Tuning a nanobody against a WG repeat protein

The starting design is a nanobody whose binding loops gather around the greasy C-terminal tail of its target, a WG repeat-containing protein from Cyclobacteriaceae. All structures and changes in binding described here are computed, not measured.

Target sequence: MKKPIILFLLIMLSMSAYSQRLMDGTRRTVGYIENDRVMNGARSTIGYIDNNRIMDGSRKTIGFLEDRRVMDASRKTIGFIEDGRILDGTRKTIGYVEDGRVIDGSRKTIGHFESLKISEVALIFFFFFL

Starting nanobody: QVQLVESGGGLVQPGGSLRLSCAASGFTSNINIMAWFRQAPGKEREGVSWLRIKMEITTYVDSVKDRFTISRHNANNTVYLQMNMLKPEDTAIYYCAAAGPGVDSRDPDDYDYWGQGTQVTVSS

The predicted pose of the binder on its target:
């Protein structure tokens, strides 16, 4: 009983650690997302994504995500996130988040991730915490 | 207003190196991405390298990957482009550019601020 429990815990910890990494286009780790906390590669907190509110490292609100609409702190629409397609405020496609990849408007891979929410990855790579 | 001033261009032999600098001043708090673009004679302006400032994410066009390095001096809003193993096809005017959030990073029309450019010539 003790050995299987230890193995299960190690597997869960290992899966959790890998599933929360954010990487650049060469798969170098550039950040982490744990719960609502956004961290850089040195594991320093740079901000928070709390459901529909985006905050900087001092917990000052810097933006919102409501439905599929991305807004700045003044609630001005600055973009949209629609099923992995990322749009600016005029609805021009500016990138994609799909299949564990972050892709710019020219379809070049600029980032990688595993088991993160599409919305969180899009907010980081295209709107906030850039 | 944000102002960008490039420096460090010049004439260099193939295989040589140059370091370009882009000093940013003004209200830089609304800048999220800084980039280097270049324009060779008779060609359209193309992206070279990008720096997403807060996460420190760097990206490169394939033709300069492993030869060029974009970096930032933390204290003074200066972005550098270290260019190594230069080739004649790297000859161009190099421009520094900056943008806020919600842009197509490869589209020059999405950048709000531009420097005047610095010439890089790679010739034997």
């Amino acid at each position: 009983m003790k050995k299987p429990i230890i193995l299960f815990l190690l597997i869960m910890l290992s899966m959790s650690a890998y599933s929360q990494r954010l990487m650049d286009g060469t798969r170098r780790t550039v950040g982490y997302i744990e719960n609502d906390r956004v961290m850089n590669g040195a594991r320093s907190t740079i901000g928070y994504i709390d459901n529909n509110r985006i905050m900087d490292g001092s917990r000052k609100t810097i933006g919102f995500l409501e439905d599929r609409r991305v807004m700045d702190a003044s609630r001005k629409t600055i973009g949209f996130i629609e099923d992995g397609r990322i749009l600016d405020g005029t609805r021009k496609t500016i990138g994609y988040v799909e299949d564990g990849r972050v892709i710019d408007g020219s379809r070049k891979t600029i980032g990688h991730f595993e088991s993160l929410k599409i919305s969180e990855v899009a907010l980081i790579f295209f709107f906030f915490f850039l | 207003q944000v102002q960008l001033v490039e420096s460090g261009g010049g004439l260099v032999q193939p295989g040589g190196s140059l370091r370009l600098s882009c000093a940013a001043s003004g209200f830089t708090s609304n800048i999220n991405i800084m980039a280097w673009f270049r324009q060779a004679p008779g060609k359209e302006r193309e992206g070279v390298s990008w720096l997403r400032i807060k996460m420190e994410i760097t990206t490169y066009v394939d033709s300069v990957k492993d030869r060029f390095t974009i970096s930032r001096h933390n204290a003074n809003n200066t972005v550098y482009l270290q260019m190594n193993m230069l080739k004649p096809e790297d000859t161009a005017i190099y421009y520094c550019a900056a943008a806020g959030p919600g842009v197509d990073s490869r589209d020059p029309d999405d950048y709000d601020y531009w420097g005047q450019g610095t010439q890089v010539t790679v010739s034997s």

Residues are numbered sequentially along each chain, not by an antibody scheme. The nanobody's CDR2 forms backbone hydrogen bonds with target Leu130 and lays Met55 and Ile57 against hydrophobic surface. Its CDR3 meets target Phe126 and Phe127 and makes salt bridges with target Lys92 and Asp104, while framework Asp62 pairs with target Lys108. Every swap is made in the nanobody, on the best design so far, called the incumbent.

The first variant changes arginine 52 and lysine 54 to glycine. Arg52 hydrogen bonds to the backbone of target Phe125 and leans on Leu130; Lys54 lies against target Phe129 and pairs with the Leu130 backbone. With these swaps the incumbent is predicted to be outperformed, so both are kept. The glycines only graze the target, but binder Met55 and Glu56 now bond to the Leu130 backbone in place of residues 53 and 54. A less bulky, more flexible loop may settle better around the tail, though neither swap can be credited alone.

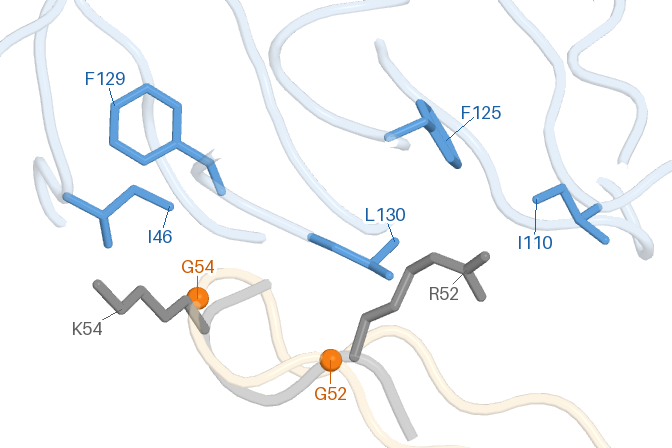
Arginine 52 and lysine 54 to glycine near target Phe125, Phe129 and Leu130, with old side chains gray, new residues orange and target residues blue. Only one of the repeated predictions is pictured each time, with dashes for its possible hydrogen bonds; the description keeps to bonds found in a majority of the models.

Next comes threonine 58 to serine, at a CDR2 position with no lasting target contact. Computed binding is weaker, and threonine stays. Serine makes no lasting contact either, so the contacts leave the loss unexplained.

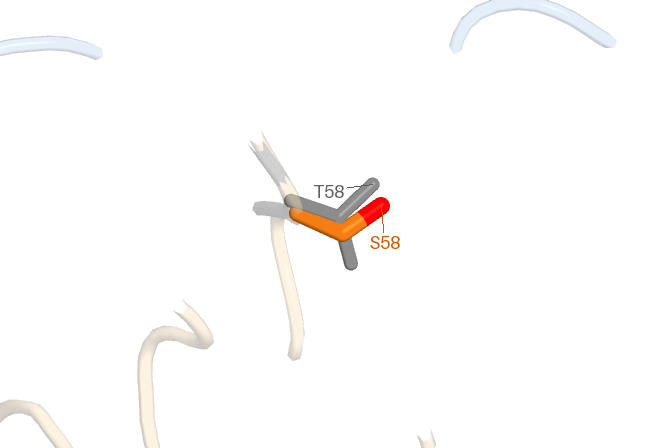
Threonine 58 to serine, with the old binder laid onto the new pose.

In CDR1, isoleucine 33 to phenylalanine replaces a side chain resting on target Leu130. The predicted effect on affinity is detrimental, and the swap is dropped. The ring meets the same leucine; it may be too bulky, but the contacts show no clear cause.

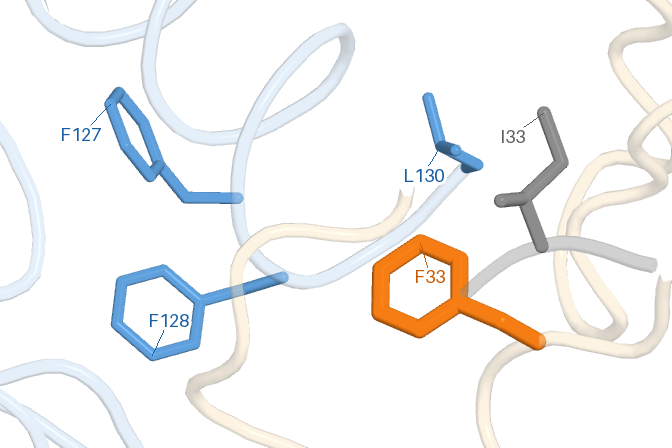
Isoleucine 33 to phenylalanine beside target Phe127, Phe128 and Leu130.

Methionine 55 to glutamine alters the CDR2 residue nestled among target Leu22, Val30, Gly31, Ile46 and Ile124. The modelled consequence for complex formation is a large loss, and methionine stays. The variant cannot be placed reliably on the target. Glutamine is similar in length, but its polar amide probably pays a price for leaving water to enter this hydrophobic pocket.

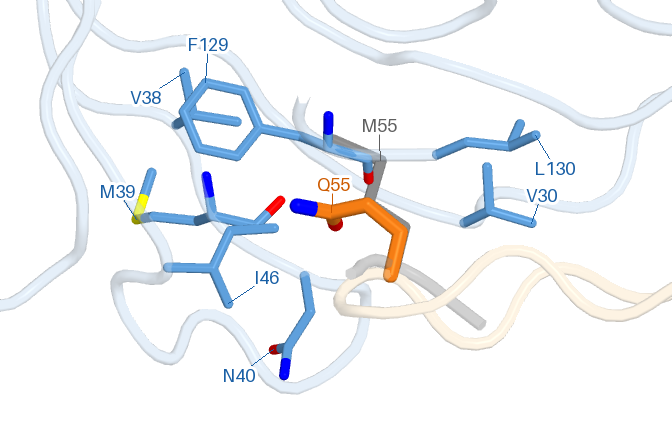
Methionine 55 to glutamine, laid onto the earlier pose, with target Val30, Val38 and Ile46.

Isoleucine 57 to tryptophan changes a CDR2 side chain touching target Val30, Phe125 and Leu130. The incumbent is predicted to remain by far the better binder. No dependable pose emerges, perhaps because the broad indole cannot fit between the target's strand and tail.

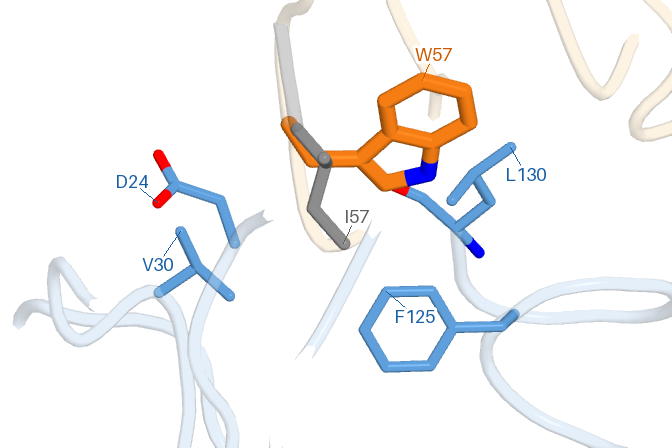
Isoleucine 57 to tryptophan, laid onto the earlier pose, with target Val30, Phe125 and Leu130.

A CDR3 variant combines proline 101 to glycine with glycine 102 to asparagine. Pro101 sits against target Ile78 and Phe127, and Gly102 shares a backbone hydrogen bond with target Phe126. Weaker binding is computed, and neither swap is kept. The pose shifts, those contacts disappear, and Asn102 meets target Ile62 instead. The original pair probably shapes the loop to fit the phenylalanines.

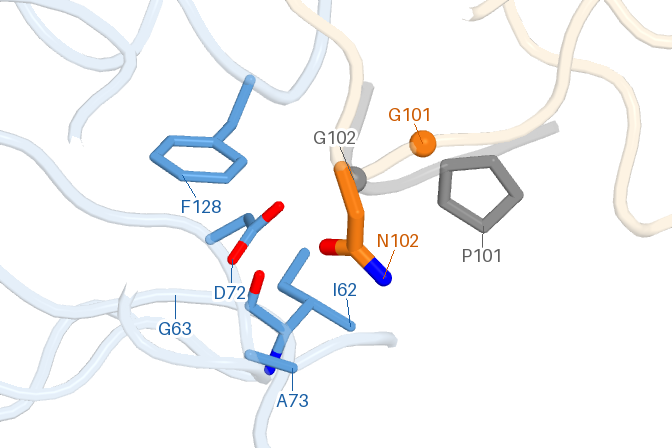
Proline 101 to glycine and glycine 102 to asparagine near target Ile62 and Phe128, with the old binder laid onto the new pose.

Another variant pairs methionine 55 to phenylalanine with arginine 106 to serine. Met55 fills its pocket, while Arg106 in CDR3 forms a salt bridge with target Asp104 but lies near the like charge of target Lys108. The expected effect on affinity is unfavorable, so the incumbent stands. Phe55 adds contact with target Val38 and the new serine hydrogen bonds to target Ser106, but binder residues 55 and 56 lose their backbone bonds to Leu130. That loss may matter, though this variant alone cannot apportion blame.

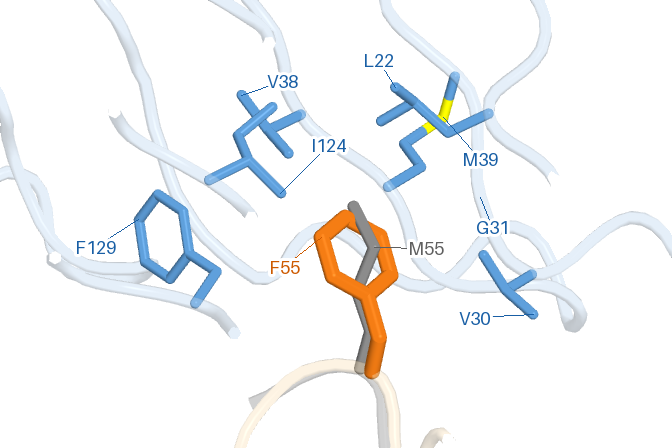
Methionine 55 to phenylalanine among target Leu22, Val30, Val38 and Ile124.

Glycine 102 to aspartate adds a side chain where the binder's backbone bonds to target Phe126. For complex formation the prediction is a large loss, and glycine stays. The variant has no trustworthy pose. There may be little room for a side chain here, and nearby target Asp88 could repel an acidic one.

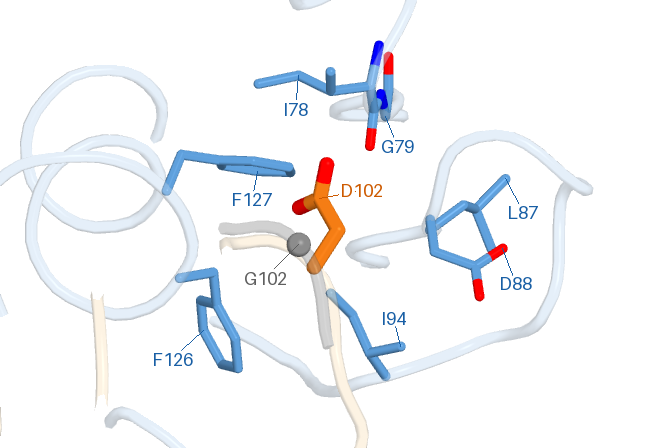
Glycine 102 to aspartate, laid onto the earlier pose, with target Ile78, Asp88, Ile94 and Phe126.

Methionine 55 to tryptophan returns to the pocket lined by target Leu22, Ile46 and Ile124. The incumbent is expected to bind far better and is retained. How the variant sits is uncertain, but the result suggests that hydrophobicity is not enough without a suitable size and shape.

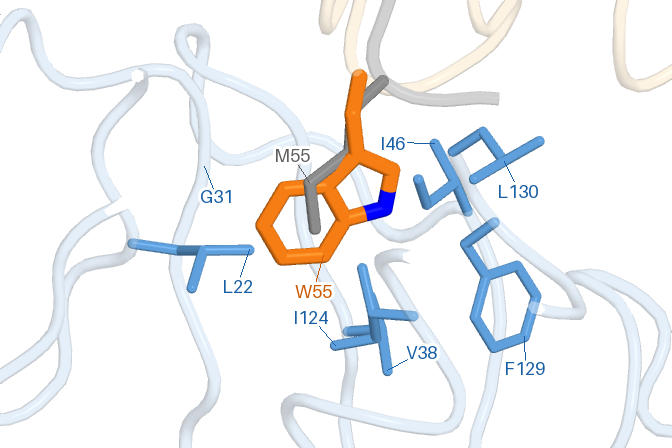
Methionine 55 to tryptophan among target Leu22, Val38, Ile46 and Ile124.

Methionine 55 to phenylalanine now comes alone in that pocket. Computed binding is much weaker, and methionine stays. The ring reaches target Val38 and Asn40, yet binder Glu56 loses its backbone bond to Leu130 and Arg106 loses its salt bridge. A rigid ring may disturb the surrounding fit. Since the loss was smaller with serine at binder position 106, that swap appears to have softened it.

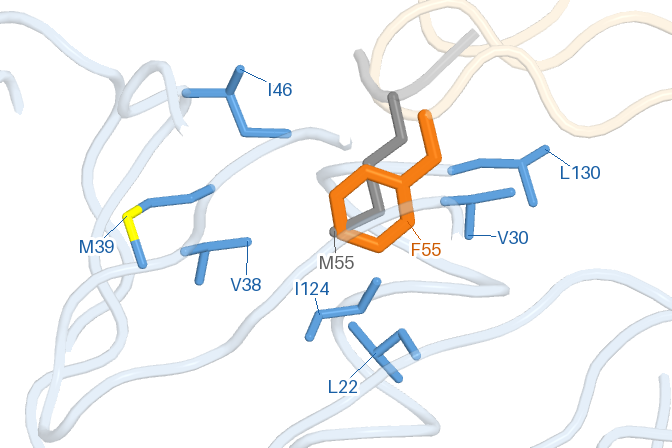
Methionine 55 to phenylalanine among target Leu22, Val38, Ile46 and Leu130.

Threonine 58 to aspartate puts a charge at the CDR2 position that makes no lasting contact. Essentially no effect on affinity is expected, and the incumbent stays. Asp58 lies near the like charge of target Asp24, and binder Met55 loses touch with Ile46. The contacts do not explain why aspartate is tolerated when serine is not.

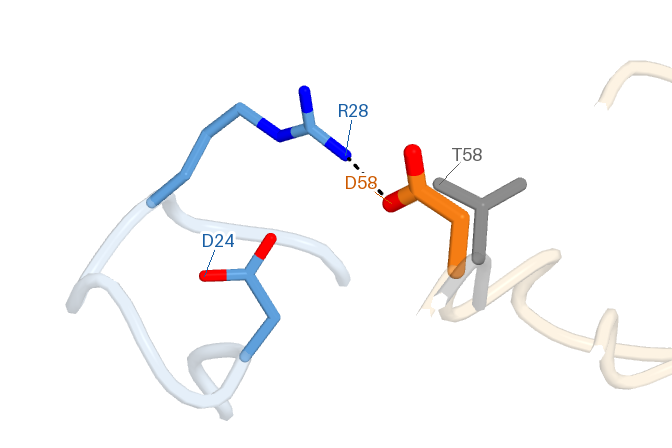
Threonine 58 to aspartate near target Asp24 and Arg28.

The next variant joins asparagine 32 to phenylalanine with methionine 55 to phenylalanine. Asn32 in CDR1 only brushes the target's tail, from Phe126 to Leu130, while Met55 occupies the pocket. The variant is predicted to roughly match the incumbent, which is kept. Phe32 lies against target Phe125 through Phe128 and Leu130, and Phe55 retains its backbone bonds to Phe129 and Leu130. Because Phe55 alone fares so poorly, aromatic packing at position 32 seems to compensate.

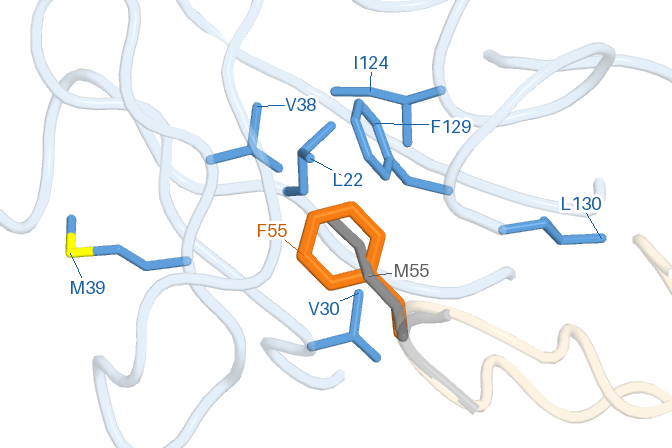
Methionine 55 to phenylalanine among target Leu22, Val38, Phe129 and Leu130.

Isoleucine 57 to threonine comes with glycine 102 to alanine. Ile57 touches target Val30, Phe125 and Leu130, and Gly102 bonds to the backbone of target Phe126. Far weaker binding is computed, and both swaps are dropped. No reliable arrangement is found. Lost hydrophobic surface at position 57, crowding at 102, or both could be responsible.

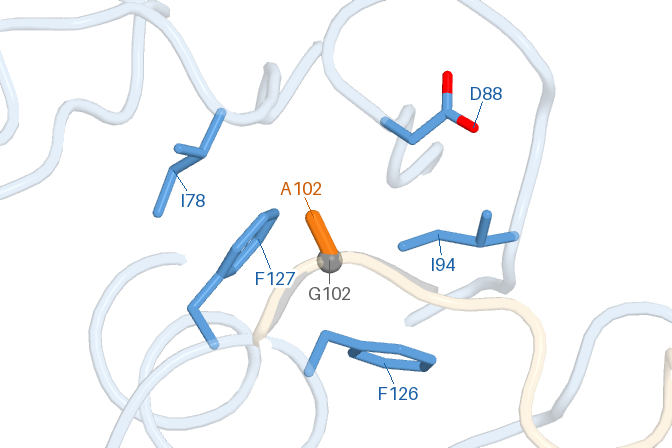
Glycine 102 to alanine, laid onto the earlier pose, with target Ile78, Ile94, Phe126 and Phe127.

Methionine 55 to tyrosine and valine 103 to tyrosine change the pocket residue and a CDR3 residue that skims target Ile94. The predicted effect on affinity is severely detrimental, and neither is kept. The pose is too uncertain to read. A poor fit at position 55 would agree with the other rings tried there, but Tyr103 may contribute.

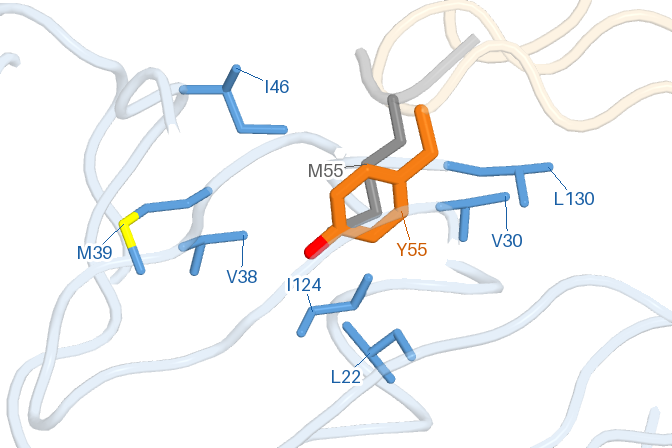
Methionine 55 to tyrosine among target Leu22, Val30, Ile46 and Ile124.

Isoleucine 33 to leucine is paired with arginine 106 to asparagine. Ile33 rests on target Leu130, and Arg106 bridges to target Asp104 close to Lys108. The modelled consequence for complex formation is a gain, and this variant becomes the incumbent. Asn106 hydrogen bonds to target Asp104 and Ser106. Leu33 eases away from Leu130, while binder Asn32 settles against that residue and bonds to the backbone of target Phe127. A neutral side chain at 106 plausibly suits a patch of mixed charge, although the swaps are not tested separately.

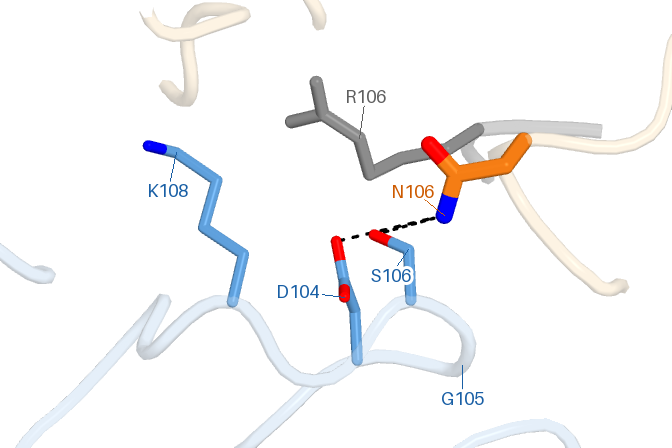
Arginine 106 to asparagine beside target Asp104, Ser106 and Lys108.

Serine 105 to histidine changes a CDR3 residue in only glancing contact with target Asp104. With this swap the incumbent is predicted to be surpassed, and histidine is kept. His105 hydrogen bonds to the backbone of target Phe125 and lies against Phe126. Elsewhere, binder Trp50 meets target Ile110 and binder Ile53 regains its backbone bond to Leu130, while binder Ile57 loses such a bond and binder Asp104 loses its salt bridge with target Lys92. Histidine probably suits this spot because its ring offers both a flat packing surface and a polar edge.

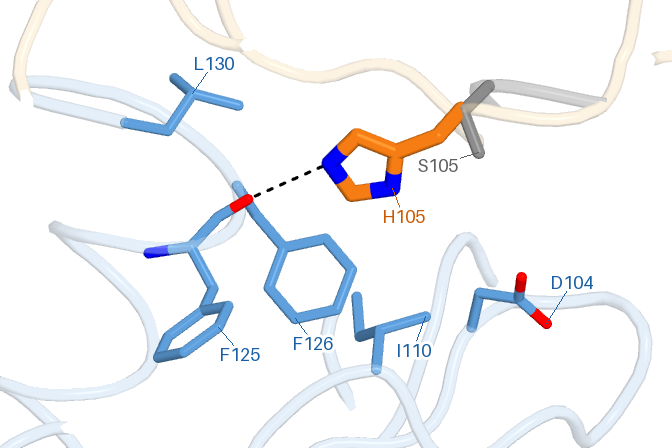
Serine 105 to histidine near target Asp104, Ile110, Phe125 and Phe126.

This last variant is the best overall and is predicted to bind far better than the start, with a confidently modelled interface. It carries isoleucine 33 to leucine, arginine 52 and lysine 54 to glycine, serine 105 to histidine and arginine 106 to asparagine.

Final nanobody: QVQLVESGGGLVQPGGSLRLSCAASGFTSNINLMAWFRQAPGKEREGVSWLGIGMEITTYVDSVKDRFTISRHNANNTVYLQMNMLKPEDTAIYYCAAAGPGVDHNDPDDYDYWGQGTQVTVSS

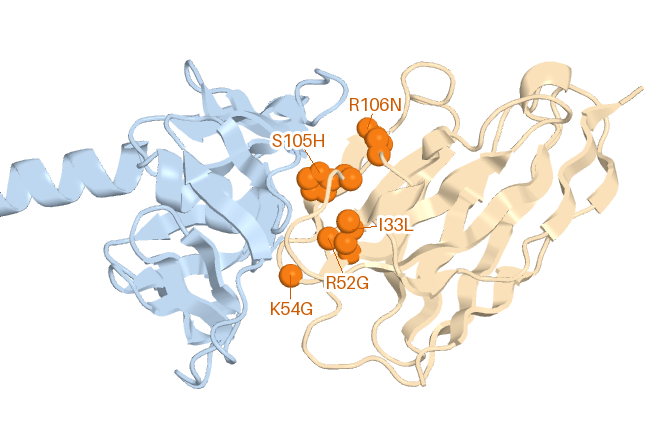
The final complex, with the target pale blue, the binder pale orange and side chains that differ from the start as orange spheres.

The predictions favor a binder that holds the target's hydrophobic tail through backbone hydrogen bonds and closely fitted side chains. In CDR2, that means flexible, nonpolar methionine at 55, isoleucine at 57, and the glycine pair at 52 and 54. In CDR3, it means Pro101 and Gly102 against the target's phenylalanines, a hydrogen-bonding ring at 105, and probably a small neutral polar residue at 106, with binder Asp107 and Asp110 retaining their salt bridges to target Lys92. An aromatic residue at binder position 32 looks promising, though it is seen only alongside Phe55. The predictions disfavor polar or aromatic replacements at binder position 55, large rings at 33 and 57, serine at 58, and giving up the glycine at 102.